The target is a glycosyltransferase family 2 protein from Bacillales, possibly a single domain of it. The site is a stretch of helix and its neighboring loops, and the binder is a 113-residue nanobody. All structures and binding outcomes here are computed predictions, not measurements.

Target sequence: MKVSVITAVFNGEAYIQEAIDSILGQTYTDLEYIIVNDGSTDKTREILDRIQDPRVKVIHLPENQGAARCMNLAASHATGEWIAVQDADDISLPRRLELQVEHIRKNPKLVLVGSKIDCISGDEGGN

Starting nanobody: EVQLVESGGGVVQPGGSLRLSCVASRIPLSLRIMAWYRQTPGNQRDWLATILRSGRTFYADSVKGRFTVSRDNAKNTVYLQMNSLRPEDTALYYCRDNIKNYWGQGTLVTVSS

This is the structural model for those sequences.
């Protein structure tokens, strides 16, 4: 089951690398990661351009459009069966996606109804 | 291509300690997200610990407080320090590069009296 992770970032040079690494370091590896750079003016673009993981897609906007529009844009590029949200300034624990996928699989009625888009916060305190 | 070689396994008594090493060729490990796993016969590989490029570390509950993952950039090596070993820690131990999904041959740890 492919999971699409999405992040919108604006001026995230202080935190975006660690957020990205926490997703790329997940125990669940069947993922794509779509990152929208919302017209950052700091080193965010340079950080994003150095990513060398083939699962990552980066979209650079020329100017700030706001978080909601960026998240909708990232979601529109998603090809996975489920969407997971990763805030640019947060860190996902290594088993986050593994446990979320396990939970989804334990609800067979949802699987039989078809694919769902679900915006899940990836921090502590539950899904 | 990255090649990973684990070493430092052996036989140790309960309560003992071992330090495992993982050496990579062809790329600095400081640029990688590295993890340790272990496997017993007939079972899936269990995640133990992860170290991010920032040096931030995470541990499975079963090993938290006993195992420490670290990185030495000068030696291009990732370590797993294992303290207070128990018989249930007996397994084949692997380091992993999460980006390439690459595994070495593993190093065997046996904890027995």
């Amino acid at each position: 089951m492919k999971v699409s992770v999405i992040t919108a970032v604006f001026n995230g040079e202080a935190y975006i690398q660690e957020a990205i690494d926490s997703i790329l370091g997940q125990t669940y590896t069947d993922l794509e990661y779509i990152i929208v750079n919302d017209g950052s003016t700091d080193k965010t673009r340079e950080i994003l351009d150095r990513i060398q993981d083939p699962r990552v897609k980066v979209i650079h906007l020329p100017e700030n459009q706001g978080a909601a529009r960026c998240m909708n844009l990232a979601a529109s590029h998603a090809t996975g069966e489920w969407i997971a949200v990763q805030d640019a300034d947060d860190i996902s624990l290594p088993r986050r996606l593994e446990l979320q996928v396990e939970h989804i699989r334990k609800n067979p009625k949802l699987v039989l109804v078809g694919s769902k888009i679900d915006c899940i916060s990836g921090d502590e305190g539950g899904n | 291509e990255v090649q990973l070689v684990e070493s430092g396994g052996g036989v140790v008594q309960p309560g003992g300690s071992l330090r495992l090493s993982c050496v990579a060729s062809r790329i600095p490990l400081s640029l990688r997200i590295m993890a340790w796993y272990r496997q017993t016969p007939g079972n899936q590989r269990d995640w133990l610990a992860t170290i991010l490029r920032s040096g931030r570390t995470f541990y499975a509950d079963s090993v938290k407080g006993r195992f420490t993952v670290s990185r030495d950039n000068a030696k291009n090596t990732v370590y797993l320090q294992m303290n207070s070993l128990r018989p249930e820690d007996t397994a084949l131990y692997y380091c992993r590069d999460n980006i390439k999904n690459y595994w070495g041959q593993g190093t065997l740890v046996t904890v027995s009296s």

Numbering runs sequentially along each chain, without an antibody scheme. In the starting model, the binder's CDR2 faces the target's acidic Glu18 and Asp21 and its nonpolar Ile91, Leu93 and Pro94, while CDR3 lies near target Gly25 and Asp53. Every replacement is made in the binder, on the current lead, which at first is the starting design.

Is it true that S54N, in CDR2, would leave binding unaffected? Yes, predicted binding is essentially unaffected, and the starting design stays. Binder Ser54 packs against target Glu18 and hydrogen-bonds to it. Asparagine, also small and polar, loses the packing but keeps the bond.

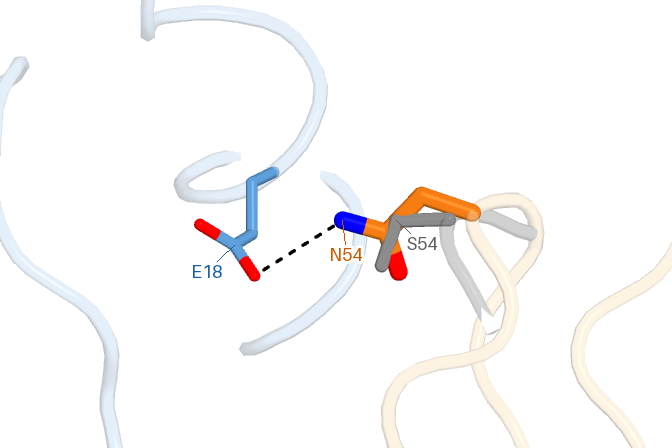
S54N beside target Glu18, with the old side chain in gray, the new one in orange and the target in blue. In every panel, a dashed line is a polar contact in that particular model; the text follows the consensus of the predictions, so the two can differ.

Would I99M, in CDR3, be considered an affinity-maturing change? Yes, predicted affinity improves, and this variant becomes the current lead. Binder Ile99 rests against target Asp53, whereas methionine only brushes Gln52, Asp53 and Arg55. A flexible, unbranched chain may fit this loop more easily, though such light contacts hardly explain the gain.

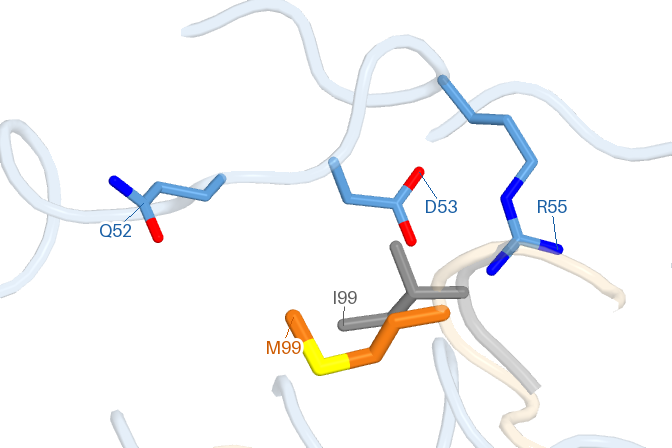
I99M near target Gln52, Asp53 and Arg55.

Does S54N together with N98M, in CDR3, hurt binding? No, the pair is predicted to help greatly, and both are carried forward. Binder Asn54 keeps the hydrogen bond to target Glu18. Binder position 98 gives up hydrogen bonds to the target backbone at Gly25 and Gln26, but extends its packing from Gly25 to Thr27. Since S54N alone made little difference earlier, this nonpolar packing is the likelier source of the gain.

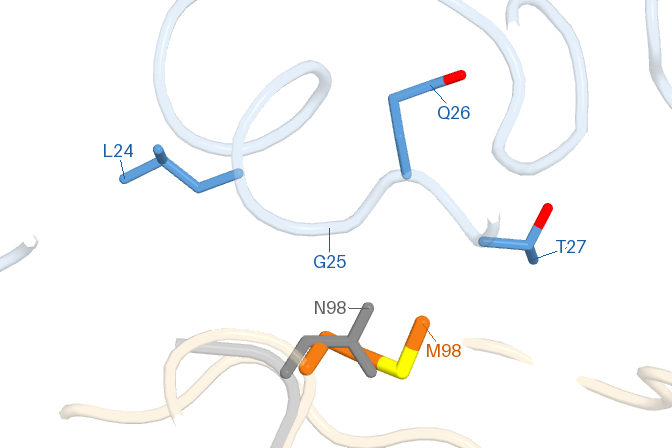
N98M beside target Leu24, Gly25, Gln26 and Thr27.

Is the L31N variant, altered in CDR1, worse at binding than the current lead? No, they are predicted to be comparable, and the lead stays. Binder Leu31 has no lasting target contact, and asparagine only grazes target Gln52.

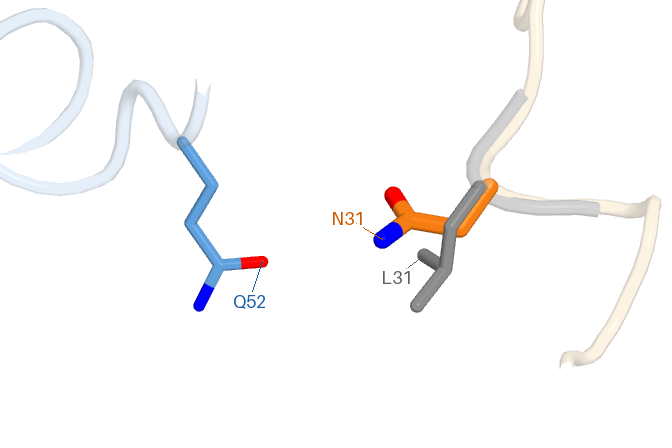
L31N near target Gln52.

Is it true that R53V with F58Y, both in CDR2, would leave binding unaffected? No, predicted binding drops sharply. The variant cannot be placed reliably on the target, so its contacts are unknown. In the lead, binder Arg53 forms a salt bridge with target Asp21, and binder Phe58 covers target Ile91, Leu93 and Pro94. Valine removes the charge, and tyrosine brings a hydroxyl to a nonpolar patch; either or both could be responsible.

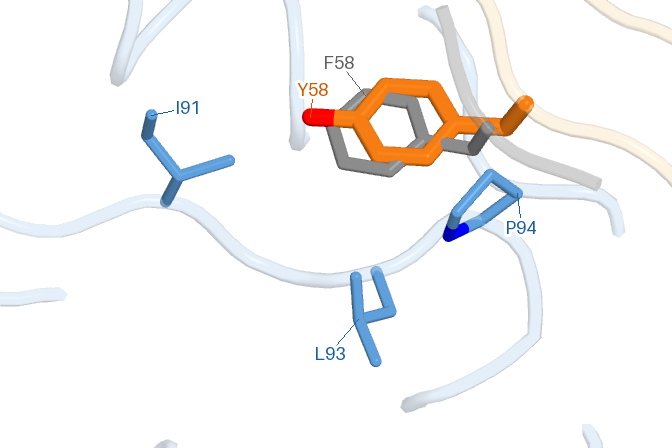
F58Y with target Ile91, Leu93 and Pro94.

Would P28I, in CDR1, count as affinity maturation? No, it erodes predicted affinity and is dropped. Neither residue holds a contact with the target, so the interface offers no explanation. Proline's rigidity may help shape the loop.

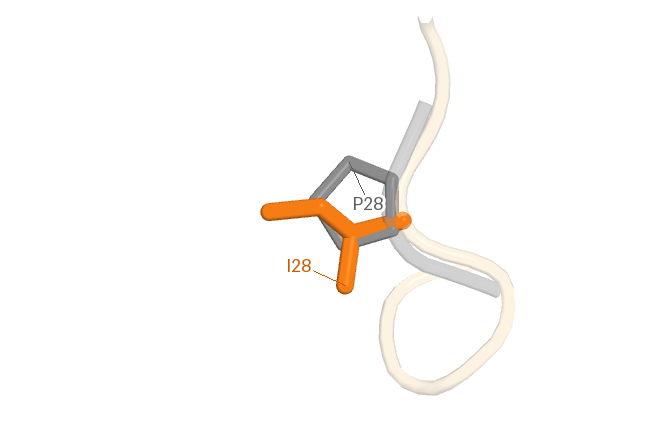
P28I, with no target residue close enough to draw.

Does M99I, which restores the original CDR3 residue, hurt binding? Yes, it hurts modelled binding, so methionine stays. Binder Met99 lightly touches target Leu24, Gln52, Asp53 and Arg55, while isoleucine settles against Asp53. Binder Arg53 gains packing with target Asp21, but binder Met98 loses target Thr27, suggesting that the branched residue disturbs its neighbor.

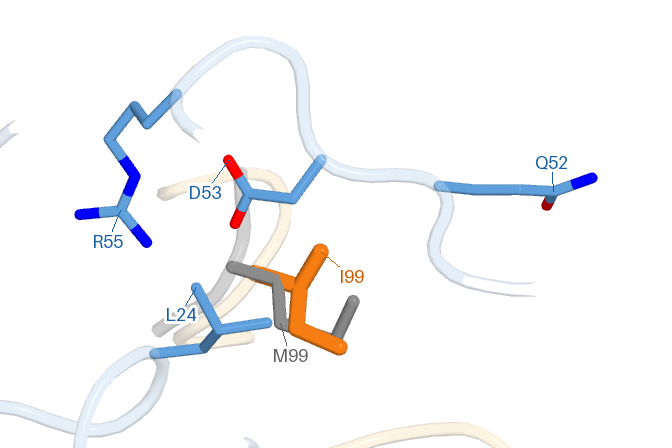
M99I near target Leu24, Gln52, Asp53 and Arg55.

Is the Y59E variant, altered in CDR2, a weaker binder than the current lead? No, the two are comparable in prediction, and the lead is kept. Neither tyrosine nor glutamate engages the target, so the added charge apparently has little to act on.

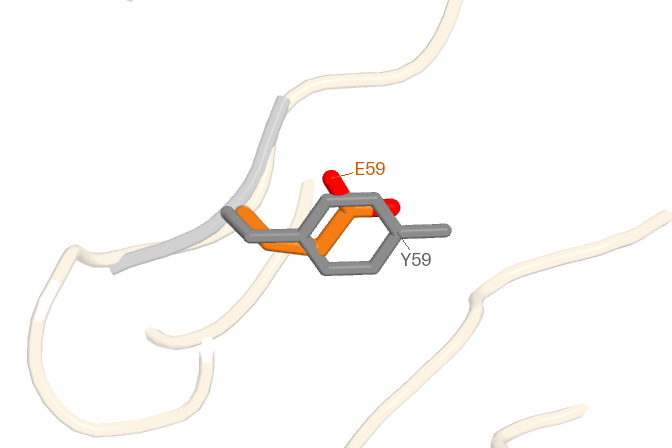
Y59E, with no target residue near enough to show.

Would N54H with R56M, both in CDR2, leave binding unaffected? No, binding is expected to drop, and neither is kept. Binder His54 leans on target Gln17 in place of the hydrogen bond to Glu18. Binder Arg56 packs against target Glu18 and Ile91 and forms a salt bridge with Glu18, whereas methionine scarcely reaches either. Losing both polar links to Glu18 plausibly outweighs new packing between binder Arg53 and target Asp21, though the two replacements cannot be separated.

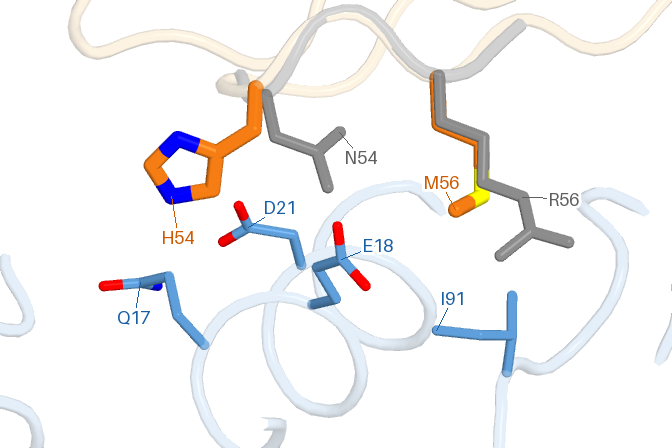
R56M and N54H with target Gln17, Glu18, Asp21 and Ile91.

Would R56K in CDR2 with M99R in CDR3 mature affinity? No, predicted affinity erodes severely, and the pair is discarded. The model finds no dependable bound arrangement. Lysine keeps the charge but may not reproduce arginine's hold on target Glu18 and Ile91, while binder Arg99 would put a positive charge near target Arg55 as well as Asp53. Neither can be singled out.

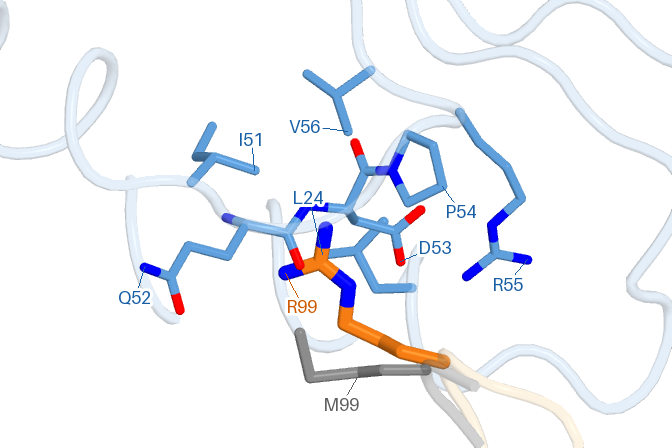
M99R, overlaid on the lead's pose, near target Leu24, Gln52, Asp53 and Arg55.

Does Y59N, in CDR2, hurt binding? No, computed binding is essentially unchanged, and the lead stays. Like tyrosine and glutamate here, asparagine makes no sustained contact with the target.

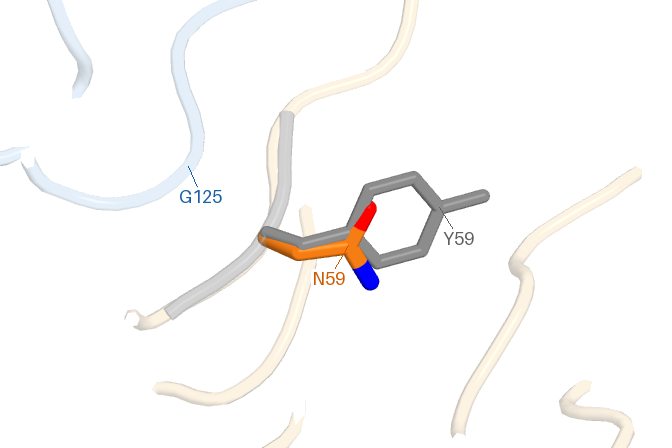
Y59N with target Gly125.

Is the variant with R53H in CDR2 and M98L in CDR3 worse at binding than the current lead? Yes, it is predicted to be far worse, and the nanobody shifts on the target. Binder His53 loses the salt bridge to target Asp21, and binder Leu98 meets target Thr29 instead of Gly25 and Thr27. Binder Asn54 switches its hydrogen bond from target Glu18 to Asp21, which binder Phe58 now also touches, and binder Ile33 loses target Asp21 and Gly25. Mostly uncharged histidine may fail to anchor the pose, but this pair alone cannot establish that.

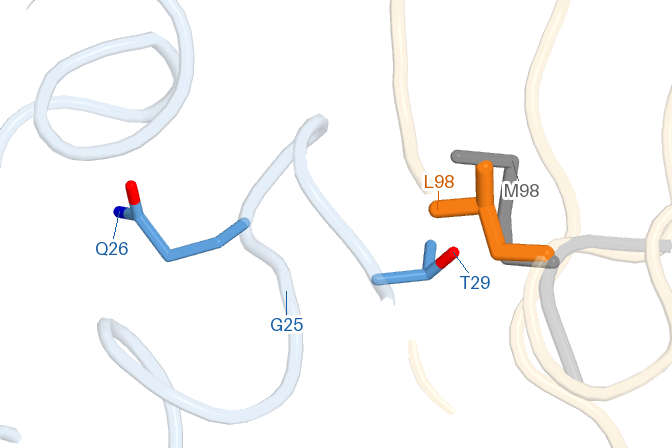
M98L near target Gly25, Gln26 and Thr29, with the lead overlaid on the variant's pose.

Is it true that K100G, in CDR3, would leave binding unaffected? No, predicted binding rises, and this variant becomes the current lead. Contacts do not account for it, since neither residue steadily touches the target. Glycine may let the loop settle more comfortably, or removing the charge may help.

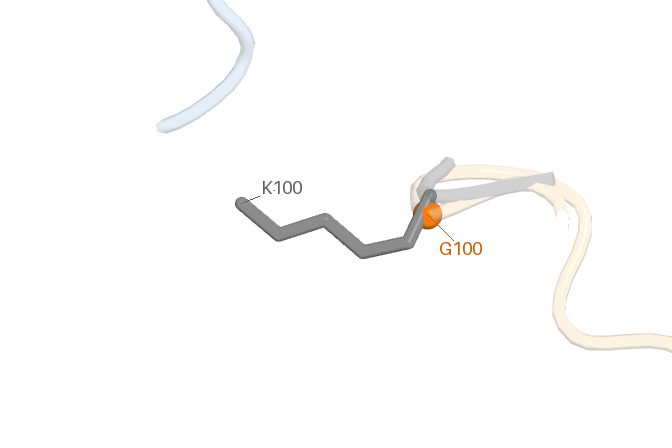
K100G, with no target residue within drawing distance.

Would R56G, in CDR2, be an affinity-maturing change? No, it erodes computed affinity, and arginine stays. Glycine forfeits the salt bridge to target Glu18 and the packing against Glu18 and Ile91. Made alone, this replacement supports a role for the long, charged side chain.

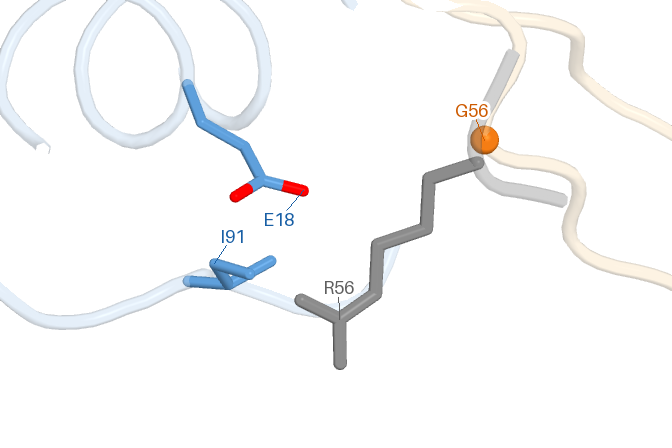
R56G beside target Glu18 and Ile91.

Does Y59F, in CDR2, weaken binding? No, predicted binding is about the same, and the lead stays. In this lead, binder Tyr59 just grazes target Asn127. Phenylalanine loses that touch at no apparent cost.

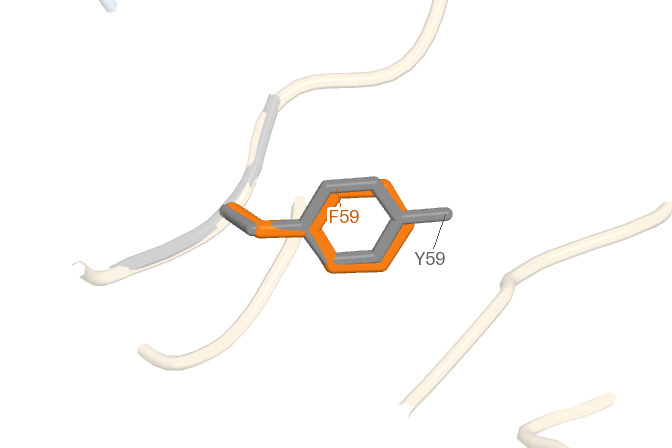
Y59F, with no target residue close enough to appear.

Is the variant with M98L alone, in CDR3, worse at binding than the current lead? No, they are modelled as comparable, and methionine is retained. Leucine keeps the packing with target Gly25 but not Thr27. New contacts may compensate: binder Arg96 hydrogen-bonds to the backbone of target Thr27, and binder Met99 and Asn101 pack against target Asp53 and Thr29, respectively. This makes R53H the likelier cause of the earlier pair's decline.

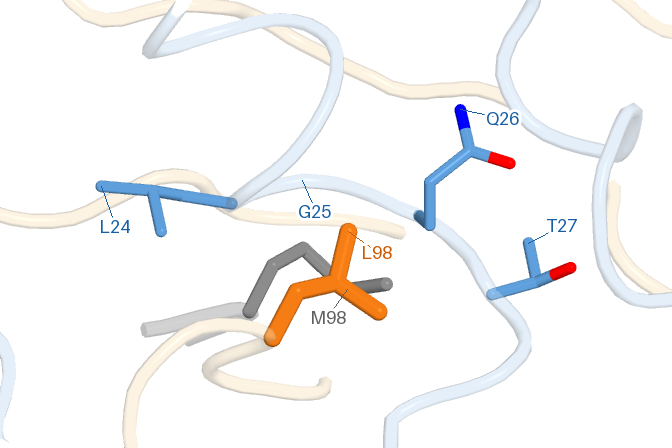
M98L beside target Leu24, Gly25, Gln26 and Thr27.

Would R53L, in CDR2, leave binding unaffected? No, predicted binding drops, and arginine stays. Leucine still lies against target Asp21 but cannot form the salt bridge, which suggests that this carboxylate favors a positive partner over nonpolar contact.

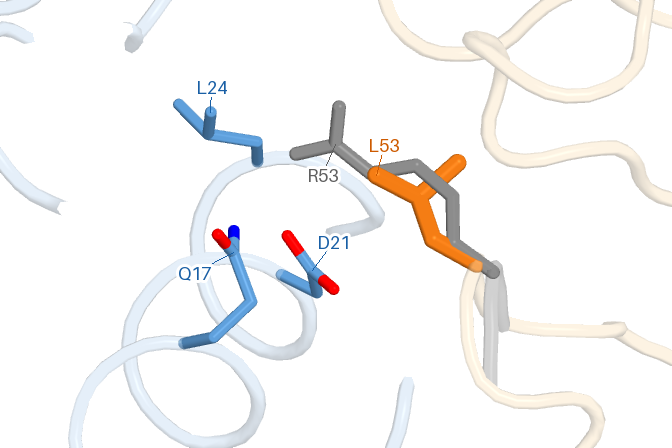
R53L with target Gln17, Asp21 and Leu24.

Would R96L, in CDR3, mature affinity? No, it erodes predicted affinity greatly and is dropped. Binder Arg96 only skims target Thr27 and Thr29, and leucine has no steady contact. Although binder Asn54 gains packing with target Glu18, binder Met98 and Met99 lose theirs with target Thr27 and Leu24, respectively. The arginine may therefore help hold CDR3 in position.

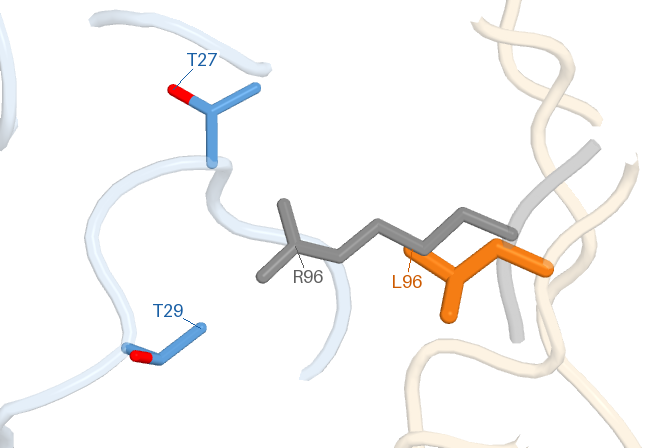
R96L near target Thr27 and Thr29.

Does T50W, in CDR2, hurt binding? Yes, it hurts predicted binding badly, and threonine stays. Binder Thr50 hardly reaches target Pro94, while tryptophan packs against target Ser22, Gly25 and Pro94 and hydrogen-bonds to the Gly25 backbone. Yet binder Arg56 loses target Ile91. The bulky ring probably crowds the interface despite its added contacts.

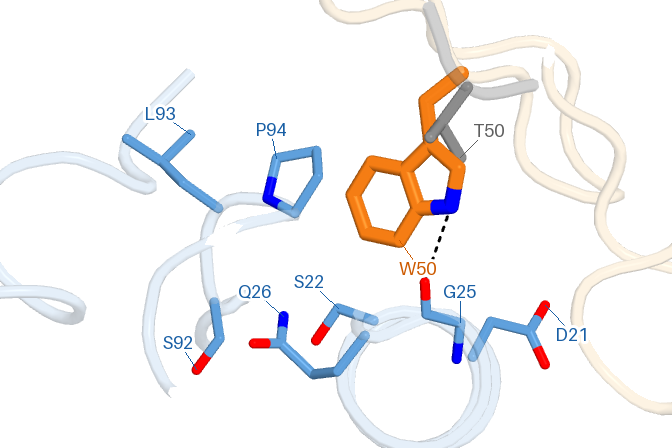
T50W among target Asp21, Ser22, Gly25, Leu93 and Pro94.

The best design overall carries S54N, N98M, I99M and K100G. It is predicted to bind far better than the start, with a confidently modelled interface.

Final nanobody: EVQLVESGGGVVQPGGSLRLSCVASRIPLSLRIMAWYRQTPGNQRDWLATILRNGRTFYADSVKGRFTVSRDNAKNTVYLQMNSLRPEDTALYYCRDMMGNYWGQGTLVTVSS

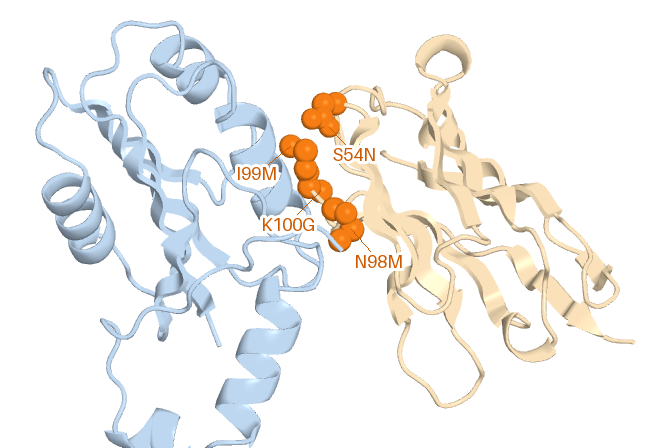
The final complex, with the target in pale blue, the binder in pale orange and the side chains that differ from the start as orange spheres.

The predictions favor a binder that meets the target's acidic helix with arginines: binder Arg53 for target Asp21, and binder Arg56 for target Glu18 and nearby Ile91. Serine or asparagine at binder position 54 adds a hydrogen bond to target Glu18. Nonpolar packing surrounds these links, with binder Phe58 on target Ile91, Leu93 and Pro94, binder Ile33 on target Asp21, Leu24 and Gly25, and the binder's framework Trp47 on target Thr27, Pro94 and Arg95, although none of these three is tested alone.

In the binder's CDR3, the predictions favor methionine or leucine at 98 against target Gly25, methionine at 99 against target Leu24, arginine at 96 and glycine at 100. Binder positions 31 and 59 tolerate the replacements tried. The changes to avoid, by the same predictions, are removing the binder's arginines at 53, 56 or 96, placing a bulky ring at 50, and exchanging Pro28 for isoleucine.